# Nanobody edits on a helicase loader/inhibitor helical face

The target is a replicative helicase loader/inhibitor from an uncultured Oscillibacter species; the sequence may be one domain of it. The site poses a mixed problem. Its helices present oily side chains and small alanines, which reward close nonpolar contact, but acids and bases sit among them. A binder must cover the oily surface while giving each charge a suitable partner. The binder here is a nanobody, a single antibody domain that reaches its target mainly through three loops, CDR1 to CDR3.

Target sequence: MTFEETGIIMDILKTAYPQFYSGPNAPDRVKTLRLWAEMFARDGVALVAAAVKALIESDSKGFPPHIGAVKEKLRFISGGNEITEAEAQCH

Starting nanobody sequence: EVQLVESGGGLVQPGGSLRLSCVGSGRVISTSSVGWYRQAPGQEPEFLARILSIGIIIYADSVKGRFTISRDLAKSTVYLQMDYLKPEDTAVYYCNAFNSLTDLDAWGQGTQVTVSS

The two are predicted to dock like this:
């Protein structure tokens, strides 16, 4: 996803975890956007948002997902879709 | 300048329905993540629902299945359909627009919803 698209992911995180993103210990907004854009440069924003949403919905501890957790969730989603992509390739 | 105006609040009986509207100025509805919050007297604001600029929707567990967020980009409006209303849904309802790219965090003035027999 692009730097601009990363803003959408931050909107999700700020919605679900306002205390982590608005206090004196909140991460720098621009640095956070830049880091996530770099780490997910080859991932589509729709899939990244879906992964983040799923992790938020399963979170029982009240902590925002870190990048590694989102990467892991994307592998599960992509692995399921990869079979469908292979079938489409047969024509 | 970003402006958000809520409407559609009022008095309704338990079990009734209301549809709230949030009209946004300029392109705010299409370029921002727009959500609904509520606040009852003496309580902290509660998140209800948000629609992202790309159309992905998030609901709070407390309203899932009863409240529906939607938007009409042609009318620059985000809606909150509230069904099966209960007395505990009584609050001031606020529209909010986030855009973390531009550091936008804008609020409407709110609309009162009262659920009482």
């Amino acid at each position: 996803m692009t730097f601009e698209e990363t803003g959408i992911i931050m909107d999700i995180l700020k919605t679900a975890y306002p205390q982590f993103y608005s206090g004196p210990n909140a991460p720098d907004r621009v640095k956070t956007l830049r880091l996530w854009a770099e780490m997910f440069a080859r991932d589509g924003v729709a899939l990244v948002a879906a992964a983040v949403k799923a992790l938020i919905e399963s979170d029982s501890k009240g902590f925002p997902p870190h990048i590694g957790a989102v990467k892991e969730k994307l592998r599960f989603i992509s692995g399921g879709n990869e079979i469908t992509e292979a079938e489409a390739q047969c024509h | 300048e970003v402006q958000l105006v809520e409407s559609g609040g009022g008095l309704v009986q338990p079990g009734g329905s209301l549809r709230l509207s949030c009209v946004g100025s300029g392109r705010v509805i299409s370029t921002s993540s727009v959500g609904w919050y509520r606040q009852a007297p003496g309580q902290e604001p509660e998140f209800l629902a948000r629609i992202l600029s790309i159309g992905i929707i998030i609901y709070a567990d407390s309203v899932k299945g009863r409240f529906t967020i939607s938007r009409d980009l042609a009318k620059s409006t985000v809606y909150l359909q509230m069904d099966y209303l209960k007395p505990e849904d009584t609050a001031v309802y606020y529209c909010n627009a986030f855009n973390s790219l531009t550091d936008l965090d804008a609020w409407g003035q709110g609309t009162q919803v009262t659920v009482s027999s």

Residues are numbered sequentially along each chain, not by an antibody numbering scheme. Every structure and outcome described here is a model's computed prediction; none was measured in a laboratory.

## The starting interface

In the starting model, S33 in CDR1 touched target D11 and hydrogen-bonded to it. In CDR2, R50 did the same with target T15. L52 lay against target I8 and I12, I54 against I8 and V45, and I58 against I12, while the backbone of I57 hydrogen-bonded to target K53. Two framework residues helped: F47 touched T15, and K64 formed a salt bridge with target E57.

CDR3 covered the other side. F98 touched target D11 and K14. S100 sat against G7 and M10, its side chain hydrogen-bonding to D11 and its backbone to D11 and R29. L101 rested on F3 and E4 and made a backbone hydrogen bond to R29. D103 paired with R29 in a salt bridge.

This design was the first baseline. Each step below edited the baseline of the moment, which changed only when an edit improved the prediction.

## Step 1: I58->L

This step edited I58->L in CDR2. The predicted effect was positive, and L58 entered the baseline. I58 had touched only target I12; L58 kept that contact and added T15 and K53. Leucine is as oily as isoleucine but branches differently, which may have let it reach more of the surface.

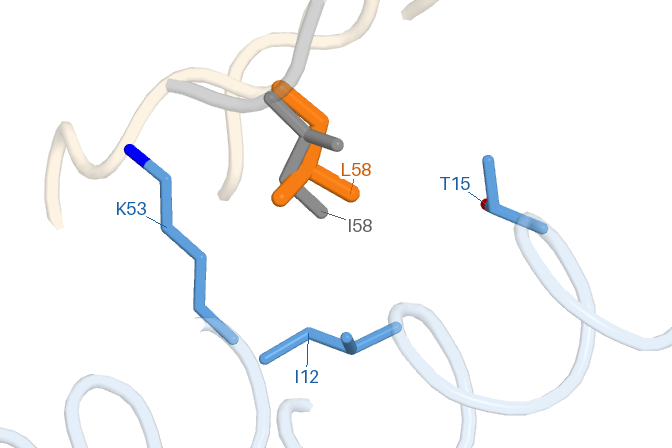
I58->L beside target I12, T15 and K53, with the old side chain in gray, the new one in orange and the target in blue. The close-ups each come from a single predicted structure, whose polar contacts are dashed; the discussion ignores those that don't recur across predictions.

## Step 2: R50->S and S100->K

R50->S in CDR2 was combined with S100->K in CDR3. Predicted binding was strongly reduced, so the baseline stayed as it was. R50 had hydrogen-bonded to target T15, and S100 had held G7, M10, D11 and R29. The model did not place either replacement with confidence, so their new contacts are unknown. Lysine is much larger than serine and brings a positive charge near R29, a likely burden, but this pair alone could not separate the two edits.

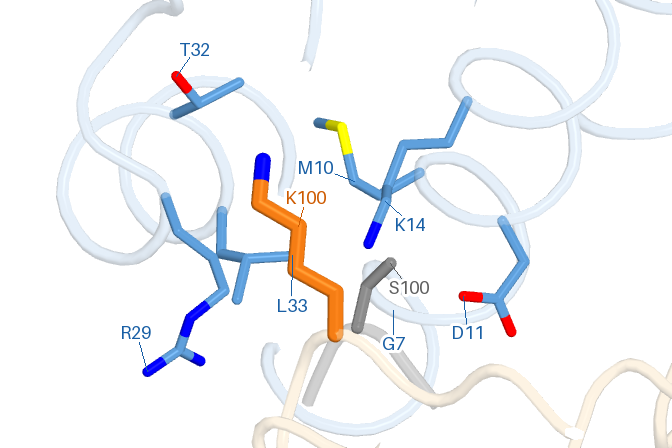
S100->K laid onto the earlier design's pose, near target M10, D11, K14 and R29.

## Step 3: R50->I

Here R50->I was made alone. Predicted binding was essentially unchanged, and the baseline kept R50. I50 still touched target T15 but gave up the hydrogen bond. Nearby, binder I56 gained target A49, while L58 exchanged T15 and K53 for target I56. A plausible reading is that the added nonpolar contact offset the lost polar one.

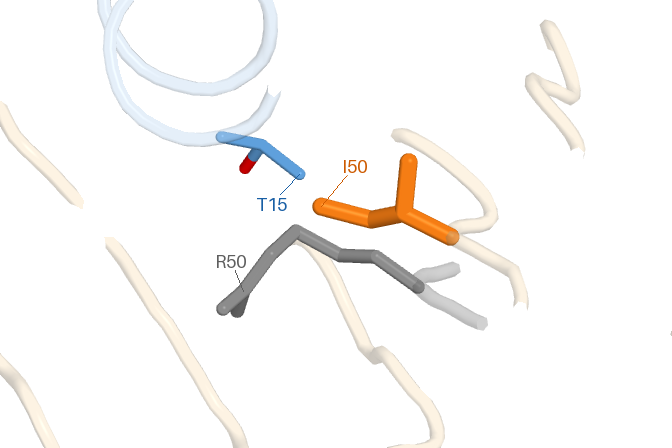
R50->I beside target T15.

## Step 4: S100->K

S100->K was now tested by itself. The predicted effect was again strongly negative, and S100 stayed in the baseline. This edit was therefore enough to cause a large predicted loss without any change at R50. Serine had combined contact with G7 and M10 with hydrogen bonds to D11 and R29; the lysine had no reliable modelled position. Its size and its charge near R29 probably both counted against it, even with acidic D11 close by.

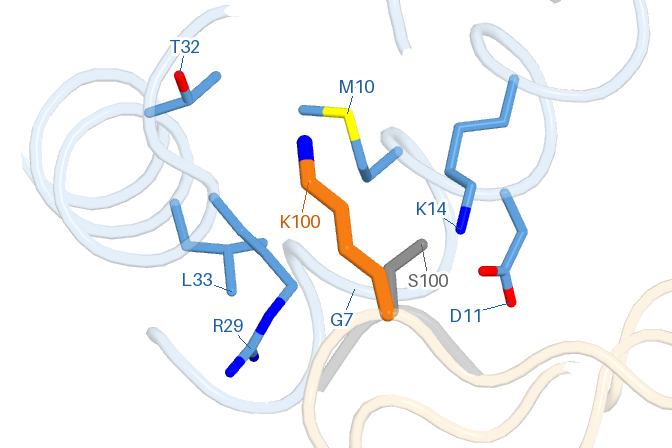
S100->K alone, laid onto the earlier design's pose, with target G7, M10, D11 and R29 among the residues drawn.

## Step 5: S100->L

The same position received S100->L. Predicted binding fell sharply, and the baseline did not move. Leucine removes the positive charge of lysine but is still bulkier than serine, and its side chain cannot hydrogen-bond to D11. Its placement was also uncertain. Taken with the lysine result, this suggests that the position has little tolerance for a larger side chain.

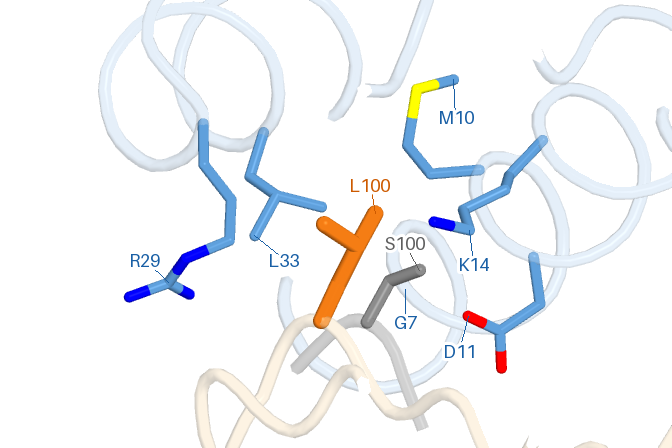
S100->L near target G7, M10, D11 and R29.

## Step 6: L58->F and T102->Q

L58->F in CDR2 was paired with T102->Q in CDR3. The pair had a large negative predicted effect and was not carried forward. F58 kept target I12 and K53 but lost T15. T102 had only grazed R29, and Q102 made no lasting contact with the target. Away from the edits, S33 lost its hydrogen bond to D11. Phenylalanine's bulky ring may have fitted less well than leucine, though the pair does not show which edit mattered more.

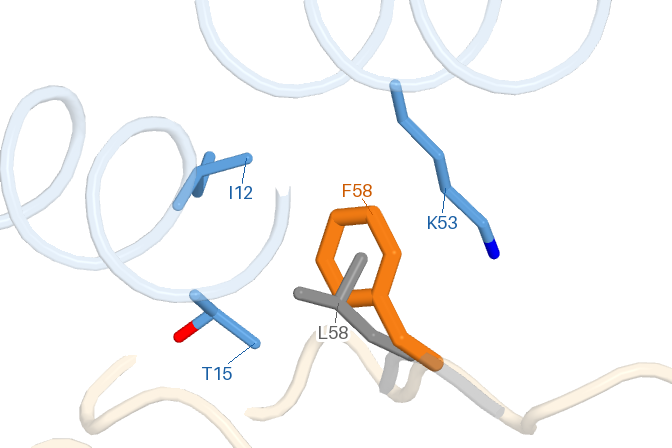
L58->F beside target I12, T15 and K53.

## Step 7: R50->Y and S53->I

Two CDR2 edits, R50->Y and S53->I, were made together. Predicted binding was much reduced, leaving the baseline in place. R50 had contacted target T15, while S53 had only brushed I8. Neither new side chain was placed confidently, so the contacts do not explain the loss. Both replacements are larger than or differently shaped from the originals, but their effects remain tangled.

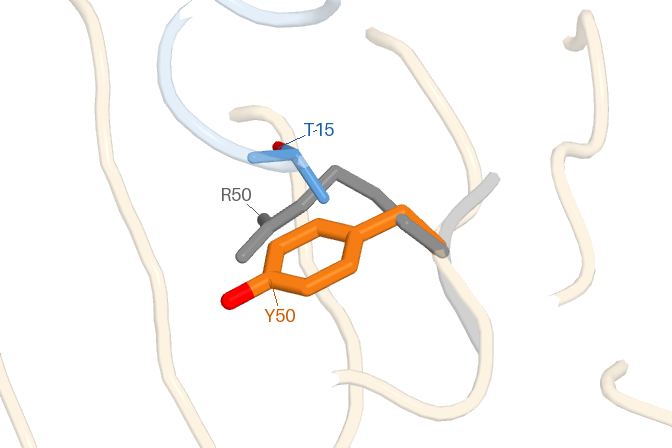
R50->Y beside target T15.

## Step 8: F98->W

This step made a single aromatic exchange in CDR3, F98->W. Predicted binding was reduced, though less severely than in the steps just before, and F98 remained. In the baseline F98 touched target D11, K14 and T15. W98 kept K14 and T15 but lost D11, and S33 lost its hydrogen bond to D11 as well. Binder I56 gained A49, which evidently did not compensate. The larger tryptophan may have disturbed the contacts around D11.

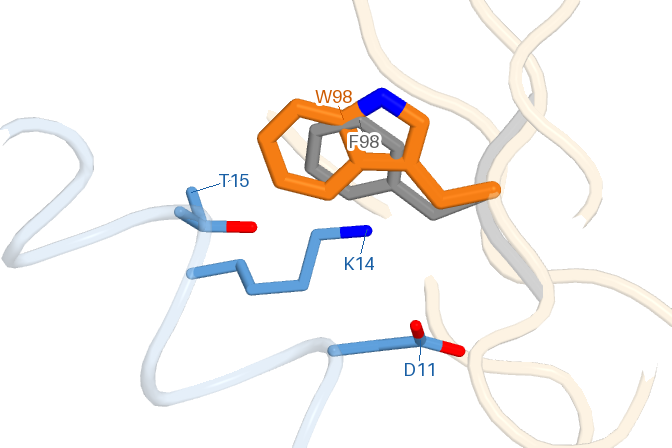
F98->W beside target D11, K14 and T15.

## Step 9: S33->K and D103->E

S33->K in CDR1 was joined by D103->E in CDR3. The predicted effect was strongly negative, and neither edit was kept. On charge alone the pair looks reasonable: lysine could attract target D11, and glutamate keeps the negative charge that D103 offers R29. Yet neither side chain had a dependable position in the model. Both are longer than the residues they replaced, which may have been the difficulty, but the contacts do not settle it.

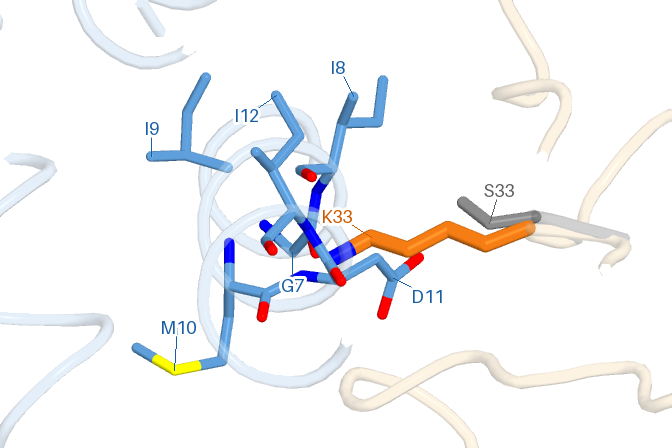
S33->K laid onto the earlier design's pose, with target I8, D11 and I12 among the residues drawn.

## Step 10: S33->G and S100->D

S33->G and S100->D were made together. Predicted binding dropped by a large margin, and the baseline was retained. G33 only skimmed D11, without the serine's hydrogen bond. D100 formed a salt bridge with R29 and kept M10, but lost G7 and the hydrogen bonds to D11 and R29. R50 moved from its hydrogen bond with T15 to a salt bridge with D11, and L101 lost its backbone bond to R29. Placing an acid close to acidic D11 probably carried a cost that the new salt bridges did not repay.

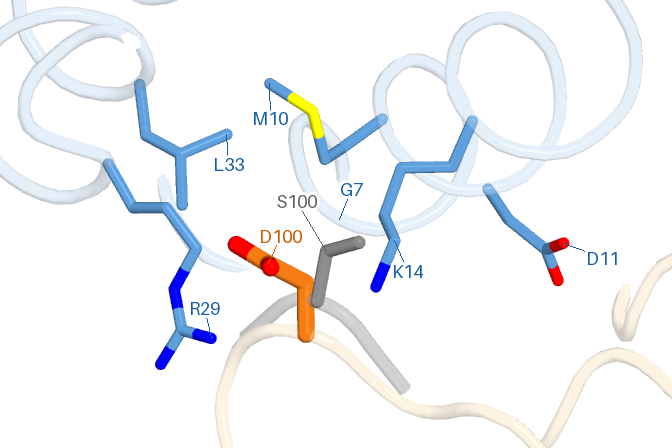
S100->D near target G7, M10, D11 and R29.

## Step 11: S33->G and L58->G

Glycine replaced two residues at once, in S33->G and L58->G. This strongly reduced predicted binding, and both original residues stayed. S33 had hydrogen-bonded to D11, and L58 had covered I12, T15 and K53. Glycine has no side chain to do either job, which offers a simple reason for the loss. The model was unsure of both new positions, and the separate contributions are unknown.

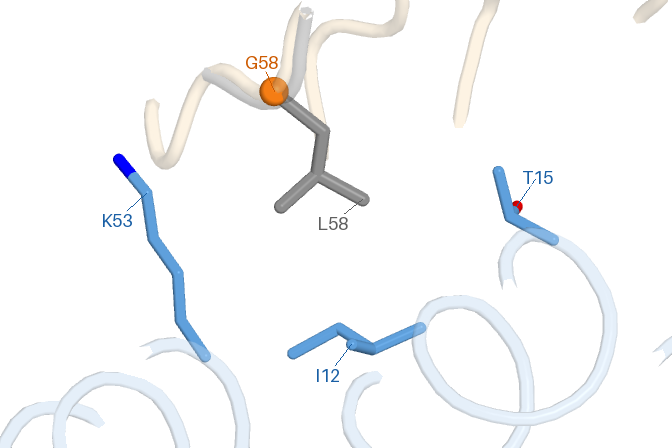
L58->G laid onto the earlier design's pose, beside target I12, T15 and K53.

## Step 12: T102->S and D103->R

The neighboring CDR3 edits were T102->S and D103->R. Their predicted effect was negative and large, so the baseline was unchanged. S102 made no steady contact with the target. D103 had formed a salt bridge with R29; R103 still touched R29 but set one positive charge against another. S33 lost its hydrogen bond to D11, F98 lost contact with D11, and L101 lost its backbone bond to R29. Charge repulsion is a likely contributor.

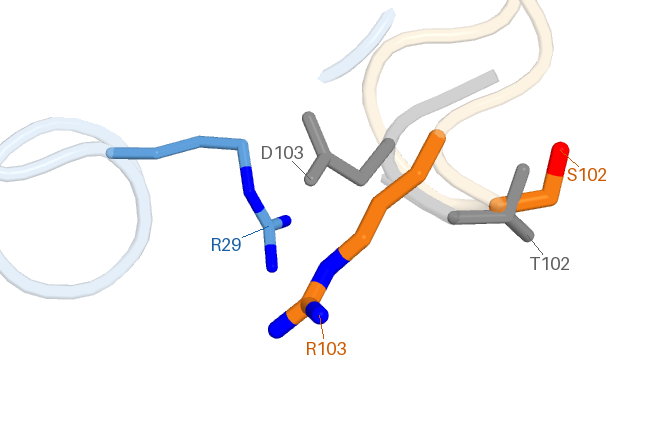
T102->S and D103->R near target R29.

## Step 13: F98->N and L101->P

F98->N and L101->P changed two CDR3 residues. Predicted binding was again far lower, and neither entered the baseline. N98 only grazed D11 and K14, whereas F98 had lain against both and T15. P101 kept F3, E4 and its backbone bond to R29, and also reached G7. S100 gained a hydrogen bond to K14 but lost G7, and S33 lost its bond to D11. The smaller, polar asparagine probably covered less surface, although the proline cannot be cleared.

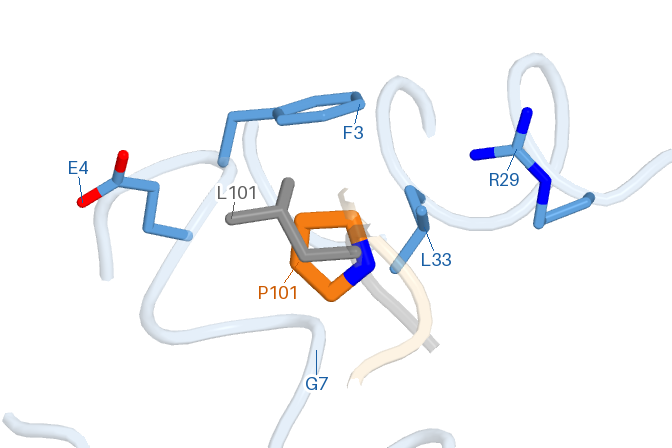
L101->P near target F3, E4, G7, R29 and L33.

## Step 14: I56->L and L101->I

This step combined I56->L in CDR2 with L101->I in CDR3. Predicted binding was improved, and both edits joined the baseline. Binder I56 had only lightly met A46, A49 and K53; L56 made fuller contact with A49 and K53. I101 kept F3, E4 and the backbone bond to R29, and added G7 and L33. More nonpolar contact on both sides of the interface may explain the gain, but the edits were never tested apart.

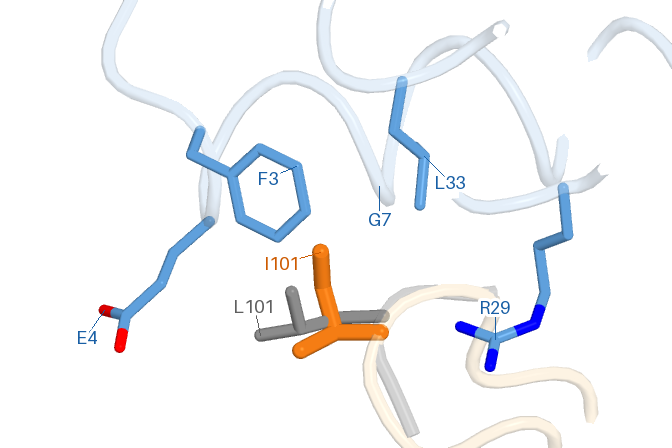
L101->I near target F3, E4, G7, R29 and L33.

## Step 15: L58->V and D103->N

On the new baseline, L58->V was paired with D103->N. The result was a large predicted loss, and both edits were dropped. V58 kept K53 but lost I12 and T15. N103 still touched R29 without the salt bridge. Valine is smaller than leucine, and asparagine lacks aspartate's charge, so each edit plausibly weakened its own contact.

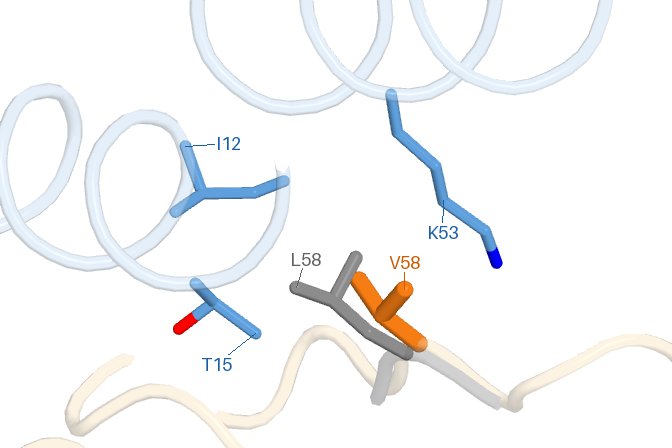
L58->V beside target I12, T15 and K53.

## Step 16: S53->F and S100->L

S53->F accompanied S100->L. Predicted binding was greatly reduced, and the baseline held. Neither new residue was positioned with confidence. S100->L had already produced a large predicted loss alone on an earlier baseline, so it could account for this one; what S53->F added cannot be told.

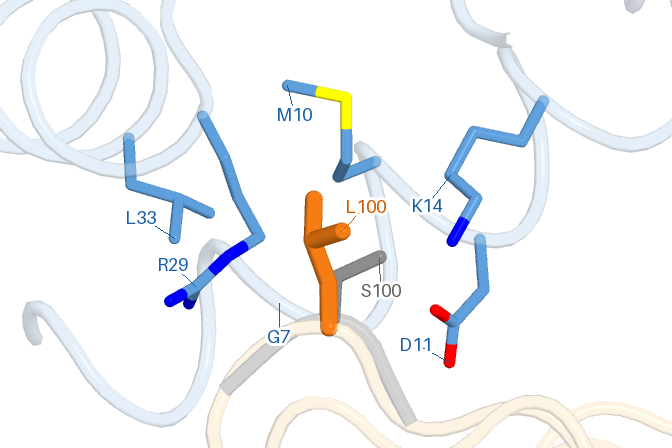
S100->L laid onto the earlier design's pose, near target G7, M10, D11 and R29.

## Step 17: R50->I and F98->M

R50->I returned, now together with F98->M. The predicted effect was positive, and both edits became part of the baseline. I50 kept T15 without the hydrogen bond. M98 kept D11 and K14 but not T15. L58 held I12 and shifted from T15 and K53 to target I56 and E57. R50->I had been neutral alone on an earlier baseline, which hints that methionine, oily but not aromatic, helped; the pair does not prove it.

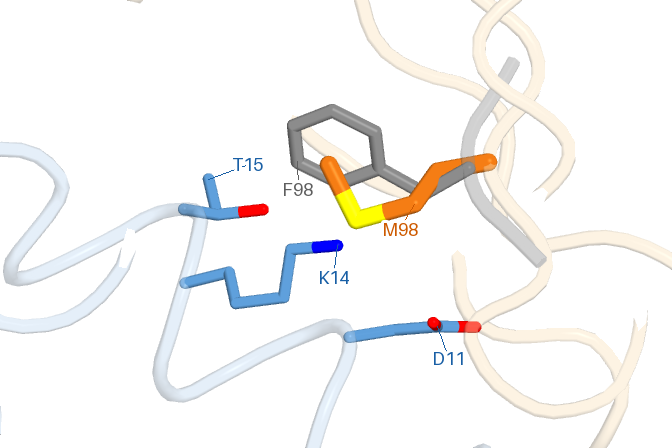
F98->M beside target D11, K14 and T15.

## The final design

The last baseline was the best design overall, with predicted binding much improved over the start. It carried five edits: R50->I, I56->L, I58->L, F98->M and L101->I.

Final nanobody sequence: EVQLVESGGGLVQPGGSLRLSCVGSGRVISTSSVGWYRQAPGQEPEFLAIILSIGLILYADSVKGRFTISRDLAKSTVYLQMDYLKPEDTAVYYCNAMNSITDLDAWGQGTQVTVSS

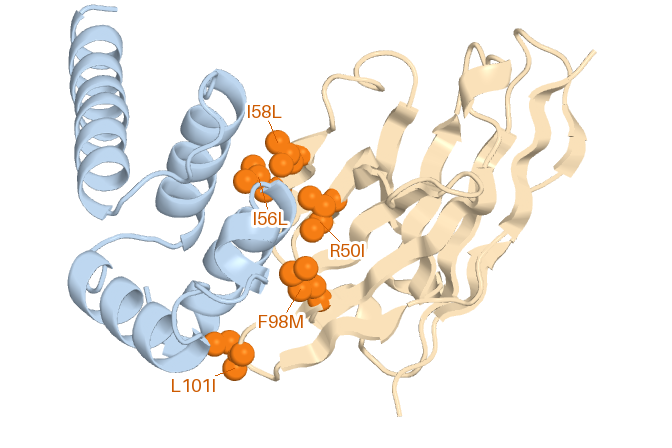
The whole final complex, with the target in pale blue, the binder in pale orange and the side chains that differ from the start as orange spheres.

## What this target wants from a binder

The predictions favor oily CDR2 side chains along the helices. Leucine at 58 is the best supported: it improved on isoleucine alone, while phenylalanine, glycine and valine all appeared in much weaker pairs. Leucine at 56 came with a gain, but only beside L101->I. At 50, contact with T15 seems to matter more than the arginine's hydrogen bond, since isoleucine was tolerated.

In CDR3, position 100 gives the clearest warning. The predictions favor a small, polar serine there, in contact with G7 and M10 and bonded to D11 and R29. Lysine and leucine each failed alone, and aspartate fared badly in a pair. Position 98 favors a nonpolar side chain that keeps hold of D11 and K14: tryptophan was worse alone, and methionine did well in a pair. Isoleucine at 101 suits the patch around F3, G7 and L33, again with shared credit.

Charge needs matching. Aspartate at 103 pairs with R29, and its glutamate, arginine and asparagine replacements all came in pairs with large predicted losses. Serine at 33 serves D11, with similar doubt about its lysine and glycine replacements. K64, paired with E57, was never edited and is reasonable to keep. What to avoid, on these predictions, is bulk at 100, a positive charge facing R29, and lost side-chain contact at 58.